Fitting a minibinder to an Amycolatopsis STAS domain

How can a small helical protein cover a greasy patch while also accommodating the charges beside it? This site, on a STAS domain-containing protein from Amycolatopsis, combines strands bearing aromatic and aliphatic side chains with loops bearing glutamates. Nonpolar groups favor burial, whereas charged groups need water or a suitable partner.

The target sequence: MSRPTKGTAVVKANGEVDLGTAPRLWDMLSQRLHGSGTTVIVNLSELEFFGATGVRVLERAQLLAEDRHTLLFVFPGECRSARRMLDLCDREALHVL

The starting minibinder, 63 residues long: PTPEEVVGSKDYRRLVTKRFLGVARDFRAFAKKKGMSEDKFMEILNAALENIKEETLKKLLAQ

Every structure and binding outcome here comes from computation, and none is measured.

At the start, the binder's second and third helices cover the target's Phe73, Phe75 and Leu97, while charged binder residues approach the target's Lys12, Glu46 and Glu78. Each mutant makes one edit to the template, meaning the best design so far, and is compared with it.

Problem. Does the mutant with alanine in place of the binder's Asn51 bind less well than the template?

Solution. Yes, it is predicted to bind far less well. Asn51, on the third helix, hydrogen bonds to the target's Asn43 and rests against its Phe75. Alanine's side chain cannot hydrogen bond, but this mutant has no reliable modelled placement, so its contacts are unknown. The starting interface may have little support to spare. Asn51 stays.

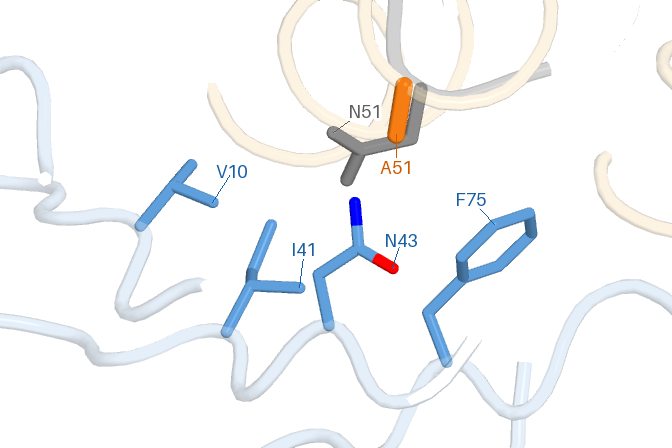
Alanine in place of Asn51, with the old side chain gray, the new one orange and the target's Val10, Ile41, Asn43 and Phe75 blue. Each close-up shows one of several predicted models, with close polar atoms joined by dashes; only those that persist from model to model count as bonds in the text.

Problem. Say whether arginine in place of the binder's Lys59 compromises binding.

Solution. It doesn't; predicted binding strengthens. Near the end of the third helix, lysine lies against the target's Glu78 and forms a salt bridge with it. Arginine keeps the packing without the bridge, so the contacts do not explain the gain, though its broad, flat tip may suit this loop. Arg59 enters the template.

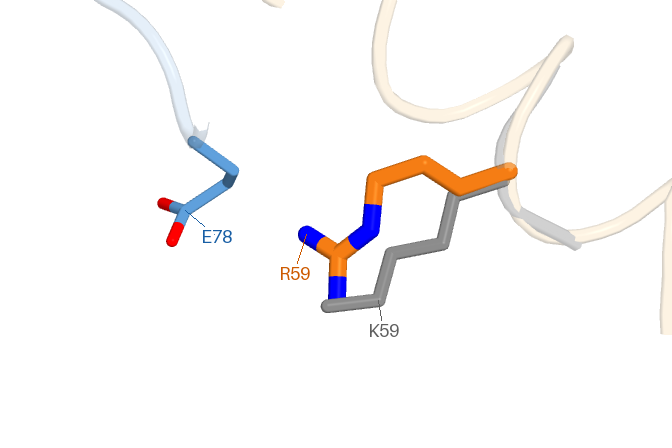
Arginine in place of Lys59, beside the target's Glu78.

Problem. What would you expect isoleucine in place of the binder's Ala47 to do to binding strength, if anything?

Solution. Probably nothing, according to the prediction. From the third helix, alanine only grazes the target's Thr8 and Ile41, while isoleucine packs against both. Elsewhere, binder Arg19 gains packing against target Glu78, and binder Glu43 loses it against target Gly7. These changes may offset one another. Ala47 stays.

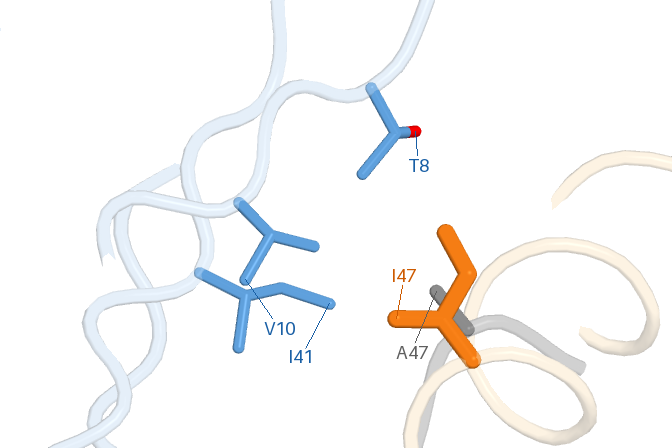
Isoleucine in place of Ala47, with the target's Thr8, Val10 and Ile41.

Problem. Would the mutant with histidine in place of the binder's Lys58 bind better or worse than the template?

Solution. Better, as modelled. This third-helix lysine forms a salt bridge with the target's Glu46 but also sits near its positively charged Lys12. Histidine hydrogen bonds to Glu46 and packs against it, while binder Arg59 gains a hydrogen bond to the backbone of target Ser45. Being mostly neutral, histidine plausibly relieves repulsion while still holding the glutamate. His58 is carried forward.

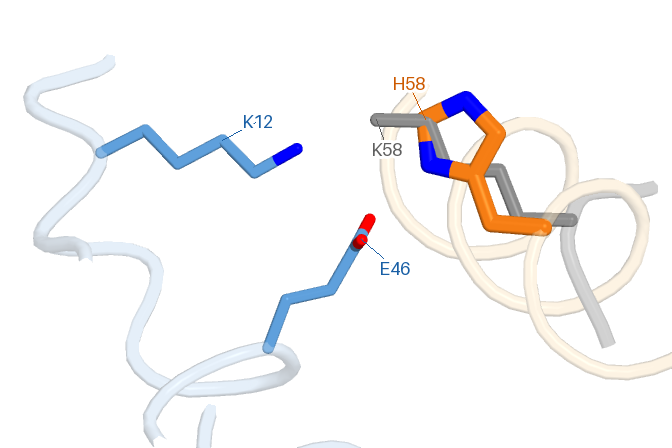
Histidine in place of Lys58, with the target's Lys12 and Glu46.

Problem. What happens to binding with asparagine in place of the binder's His58?

Solution. Predicted binding gets weaker. Asparagine preserves the hydrogen bond to the target's Glu46 but loses the ring's packing against it. A neutral hydrogen-bonding group therefore seems to supply only part of histidine's advantage, with shape also contributing. His58 stays.

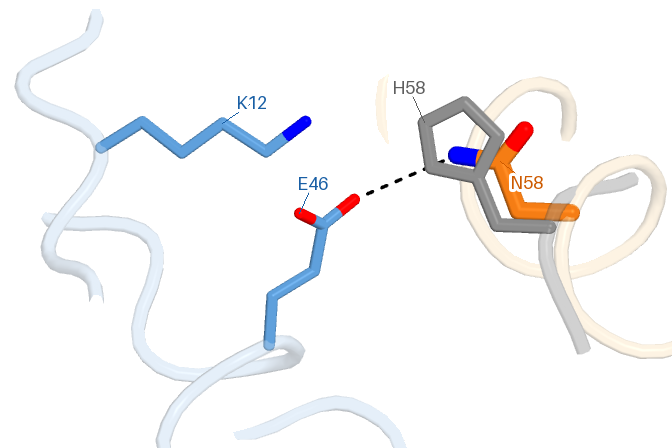
Asparagine in place of His58, with the target's Lys12 and Glu46.

Problem. Is the mutant with phenylalanine in place of the binder's Ile44 worse at binding than the template?

Solution. No, their computed binding is comparable. Isoleucine, on the third helix, nestles against the target's Thr39 and Phe73. With phenylalanine, the binder sits differently and the ring finds no consistent partner, so the tie is no evidence that a ring fits the original space. Ile44 stays.

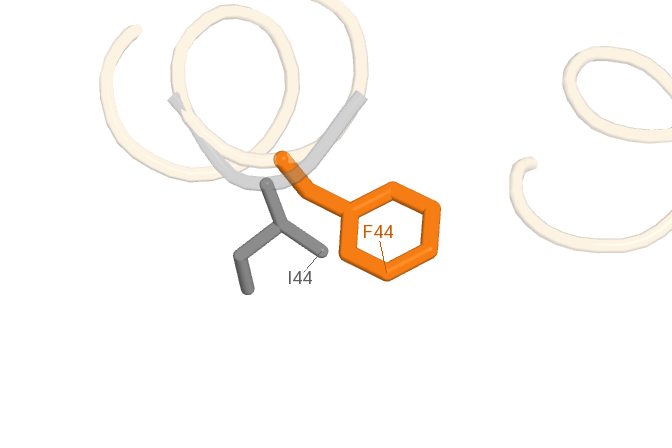
Phenylalanine in place of Ile44, with the old binder laid onto the new pose.

Problem. Does the mutant with methionine in place of the binder's Phe30 bind less well than the template?

Solution. No, it is predicted to bind about as well. Phe30 reaches from the second helix to the rings of the target's Phe73 and His95. The flexible methionine makes no lasting target contact, and the binder shifts. The contacts leave unexplained why this costs nothing. Phe30 stays.

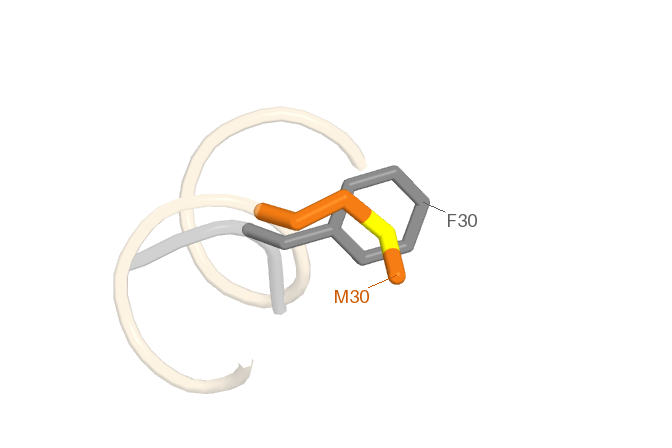
Methionine in place of Phe30, with the old binder superimposed on the new pose.

Problem. Say whether tyrosine in place of the binder's Ile44 compromises binding.

Solution. No, modelled binding is intact. As with phenylalanine, the position loses its packing against the target's Thr39 and Phe73, and the binder settles differently. Tyrosine's hydroxyl finds no regular target partner either. Neither aromatic residue improves on Ile44, which remains.

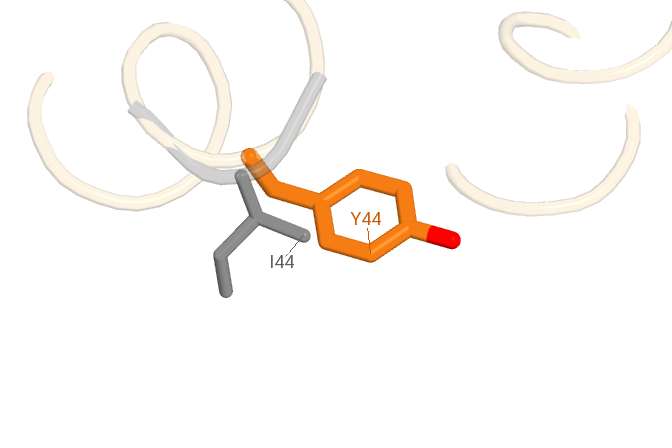
Tyrosine in place of Ile44, with the old binder laid onto the new pose.

Problem. What would you expect arginine in place of the binder's Gly22 to do to binding strength, if anything?

Solution. Probably strengthen it, the prediction says. Glycine, on the second helix, has no side chain to reach the target. Arginine forms a salt bridge with the target's Glu78, and binder Glu55 gains packing against target Glu46. These gains apparently outweigh the approach to the target's like-charged Arg83. Replacing glycine may also steady the helix. Arg22 joins the template.

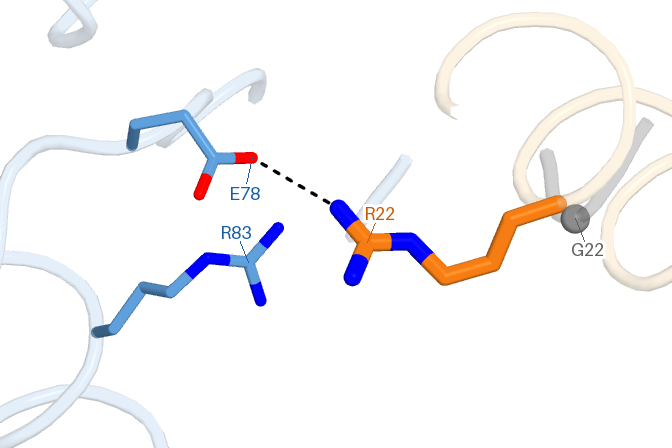
Arginine in place of Gly22, with the target's Glu78 and Arg83.

Problem. Would the mutant with threonine in place of the binder's Ala48 bind better or worse than the template?

Solution. Worse, as computed. This third-helix alanine just brushes the target's Ile41, Phe75 and Leu97. With threonine, the binder is repositioned and the residue has no persistent target contact. A branched, polar side chain may fit poorly in that greasy space, and threonine also favors helices less. Ala48 stays.

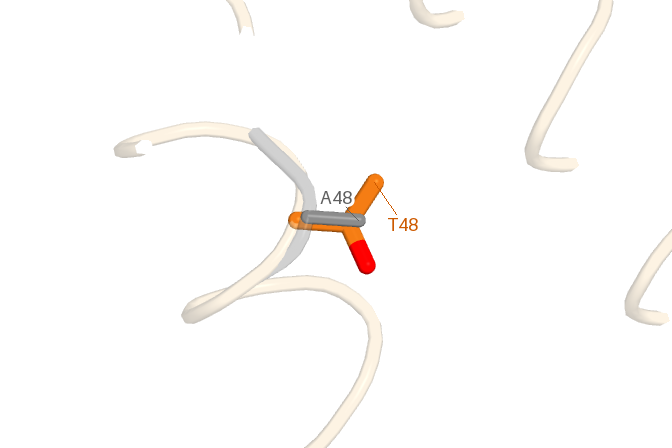
Threonine in place of Ala48, with the old binder overlaid on the new pose.

Problem. What happens to binding with histidine in place of the binder's Lys34?

Solution. Nothing much; predicted binding is roughly unchanged. Neither residue at this second-helix position consistently touches the target, so there is presumably little to gain or lose. Lys34 stays.

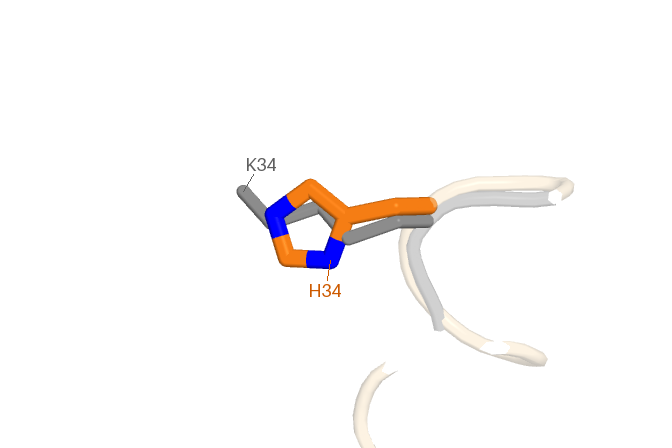
Histidine in place of Lys34, with no target residue near enough to draw.

Problem. Is the mutant with leucine in place of the binder's Asn51 worse at binding than the template?

Solution. No, they are predicted to be comparable. Leucine gives up the hydrogen bond to the target's Asn43, still packs against that residue and Phe75, and reaches the target's Val10. Binder Glu55 meanwhile loses its packing against target Glu46. The hydrogen bond appears dispensable in this template, but with no net gain, Asn51 stays.

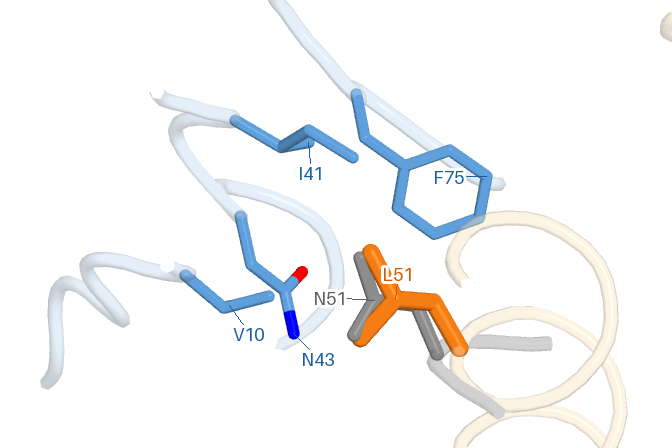
Leucine in place of Asn51, with the target's Val10, Ile41, Asn43 and Phe75.

Problem. Does the mutant with lysine in place of the binder's Arg59 bind less well than the template?

Solution. Yes, its modelled binding is far weaker. Arginine now both lies against the target's Glu78 and hydrogen bonds to the backbone of its Ser45. Lysine holds neither contact, and the binder docks differently. Both residues are positive, so arginine's shape and multiple hydrogen-bond donors probably make the difference. Arg59 stays.

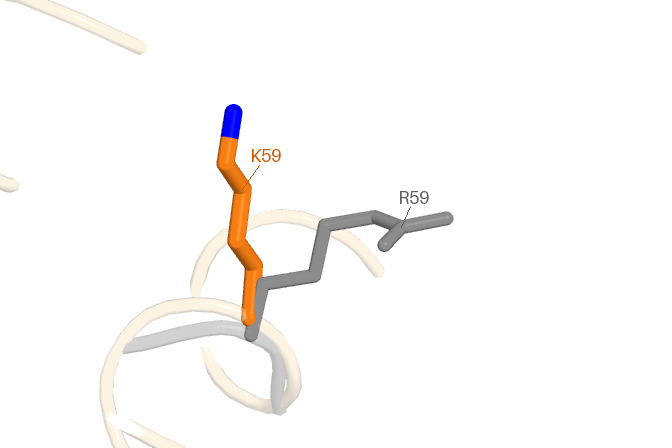
Lysine in place of Arg59, with the old binder laid onto the new pose.

Problem. Say whether alanine in place of the binder's Asn51 compromises binding in the present template.

Solution. No, predicted binding is intact. Alanine loses the hydrogen bond and packing with the target's Asn43 but still touches its Phe75. The same edit is very costly in the starting design, which lacks Arg22, His58 and Arg59. Together, these binder residues may anchor the complex well enough to make the asparagine optional, though none can be singled out. Asn51 stays.

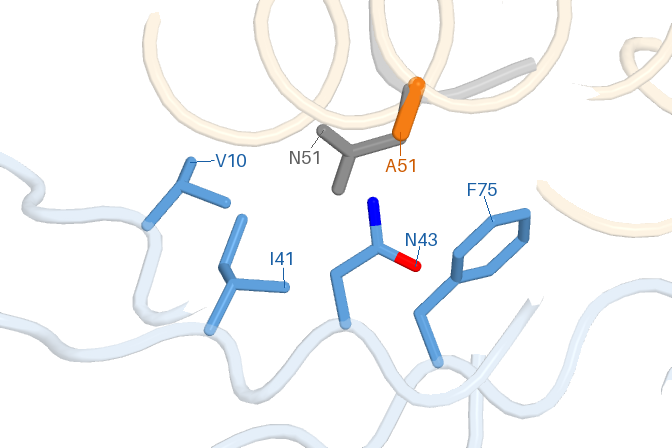
Alanine in place of Asn51, with the target's Val10, Ile41, Asn43 and Phe75.

Problem. What would you expect proline in place of the binder's Arg19 to do to binding strength, if anything?

Solution. Probably weaken it, and by a large computed margin. Arg19, on the second helix, packs against the target's Glu78 and forms a salt bridge with it. Proline keeps no hold on the target, and the binder moves. Proline both removes the charge and tends to disrupt helices, and this mutant cannot separate those effects. Arg19 stays.

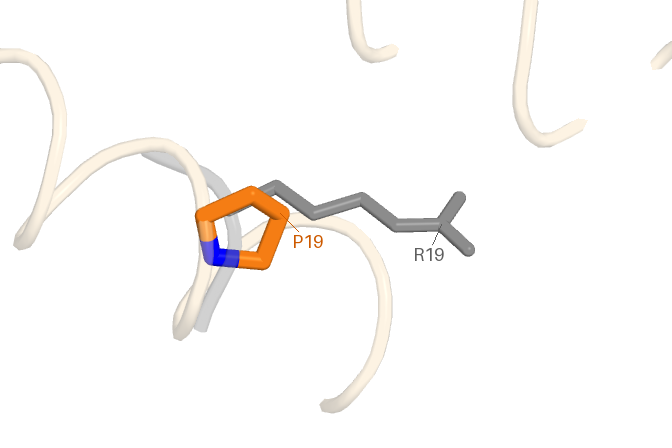
Proline in place of Arg19, with the old binder superimposed on the new pose.

Problem. Would the mutant with glutamine in place of the binder's Lys40 bind better or worse than the template?

Solution. Neither; predicted binding is about the same. This third-helix lysine skims the target's Gly7, Thr8 and Thr39, and glutamine touches its Thr39 and Leu71 just as lightly. Binder Glu55 loses packing against target Glu46 at no evident cost. Such glancing contacts probably contribute little. Lys40 stays.

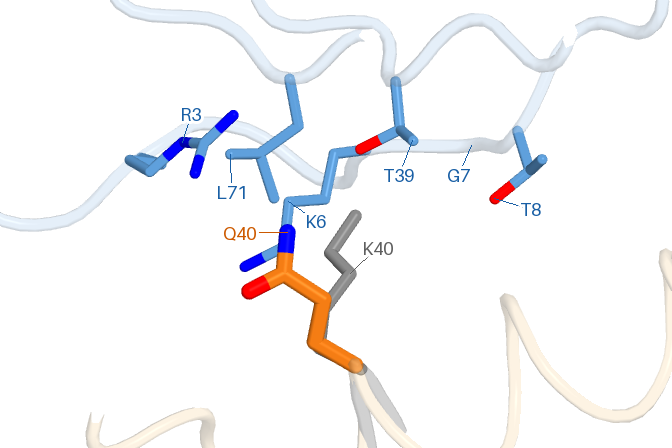
Glutamine in place of Lys40, with the target's Arg3, Lys6, Gly7, Thr8, Thr39 and Leu71.

Problem. What happens to binding with tyrosine in place of the binder's Glu55?

Solution. Modelled binding gets weaker. From the third helix, Glu55 tucks against the target's Ser45, Glu46, Gly77 and Glu78, hydrogen bonding to the backbone of Glu78. Tyrosine maintains none of this, and the binder takes another position. Despite the neighboring acids, glutamate seems to fit these loops in a way the bulky ring cannot. Glu55 stays.

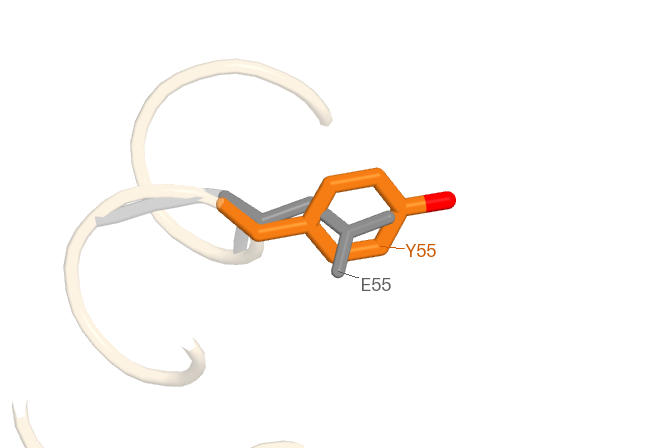
Tyrosine in place of Glu55, with the old binder overlaid on the new pose.

The best design of the series carries arginine in place of Gly22, histidine in place of Lys58 and arginine in place of Lys59. It is predicted to bind far better than the start, and its interface is modelled with confidence.

Its sequence: PTPEEVVGSKDYRRLVTKRFLRVARDFRAFAKKKGMSEDKFMEILNAALENIKEETLHRLLAQ

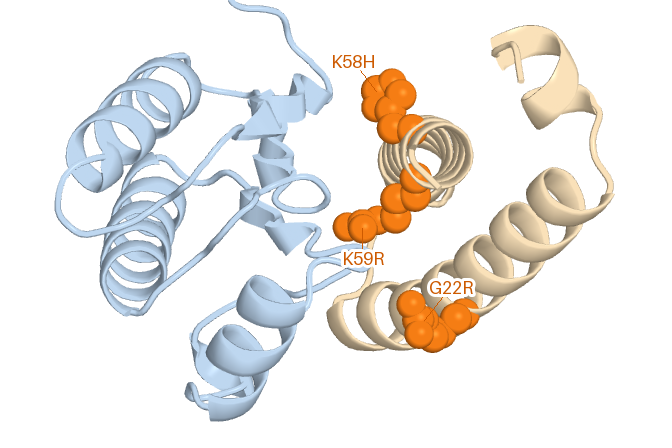
The whole final complex, with the target pale blue, the binder pale orange and the side chains that differ from the start as orange spheres.

The predictions favor a binder that covers the target's strands and grips the adjoining acidic loops. Binder Val23, Phe27, Phe30, Ile44 and Ile52 supply nonpolar cover over target Phe73, Phe75 and Leu97, while binder Glu43 and Glu54 meet target Thr8 and Lys12, respectively. Of these binder positions, only 30 and 44 are varied, without gain, so the case for the rest is structural alone.

The predicted gains come at the loops. Around target Glu78, the favored binder residues are arginines at 19 and 22 for salt bridges, glutamate at 55 for a backbone hydrogen bond, and arginine at 59, which also reaches the backbone of target Ser45. Beside target Glu46, histidine at 58 offers both packing and a hydrogen bond with little charge.

Binder positions 34, 40 and 47 tolerate the edits tried, as does 51 once the loop contacts are in place, and extra bulk over the strands brings no advantage. The predictions favor keeping alanine at 48, and avoiding threonine there, proline at 19, tyrosine at 55, lysine or asparagine at 58, and lysine at 59.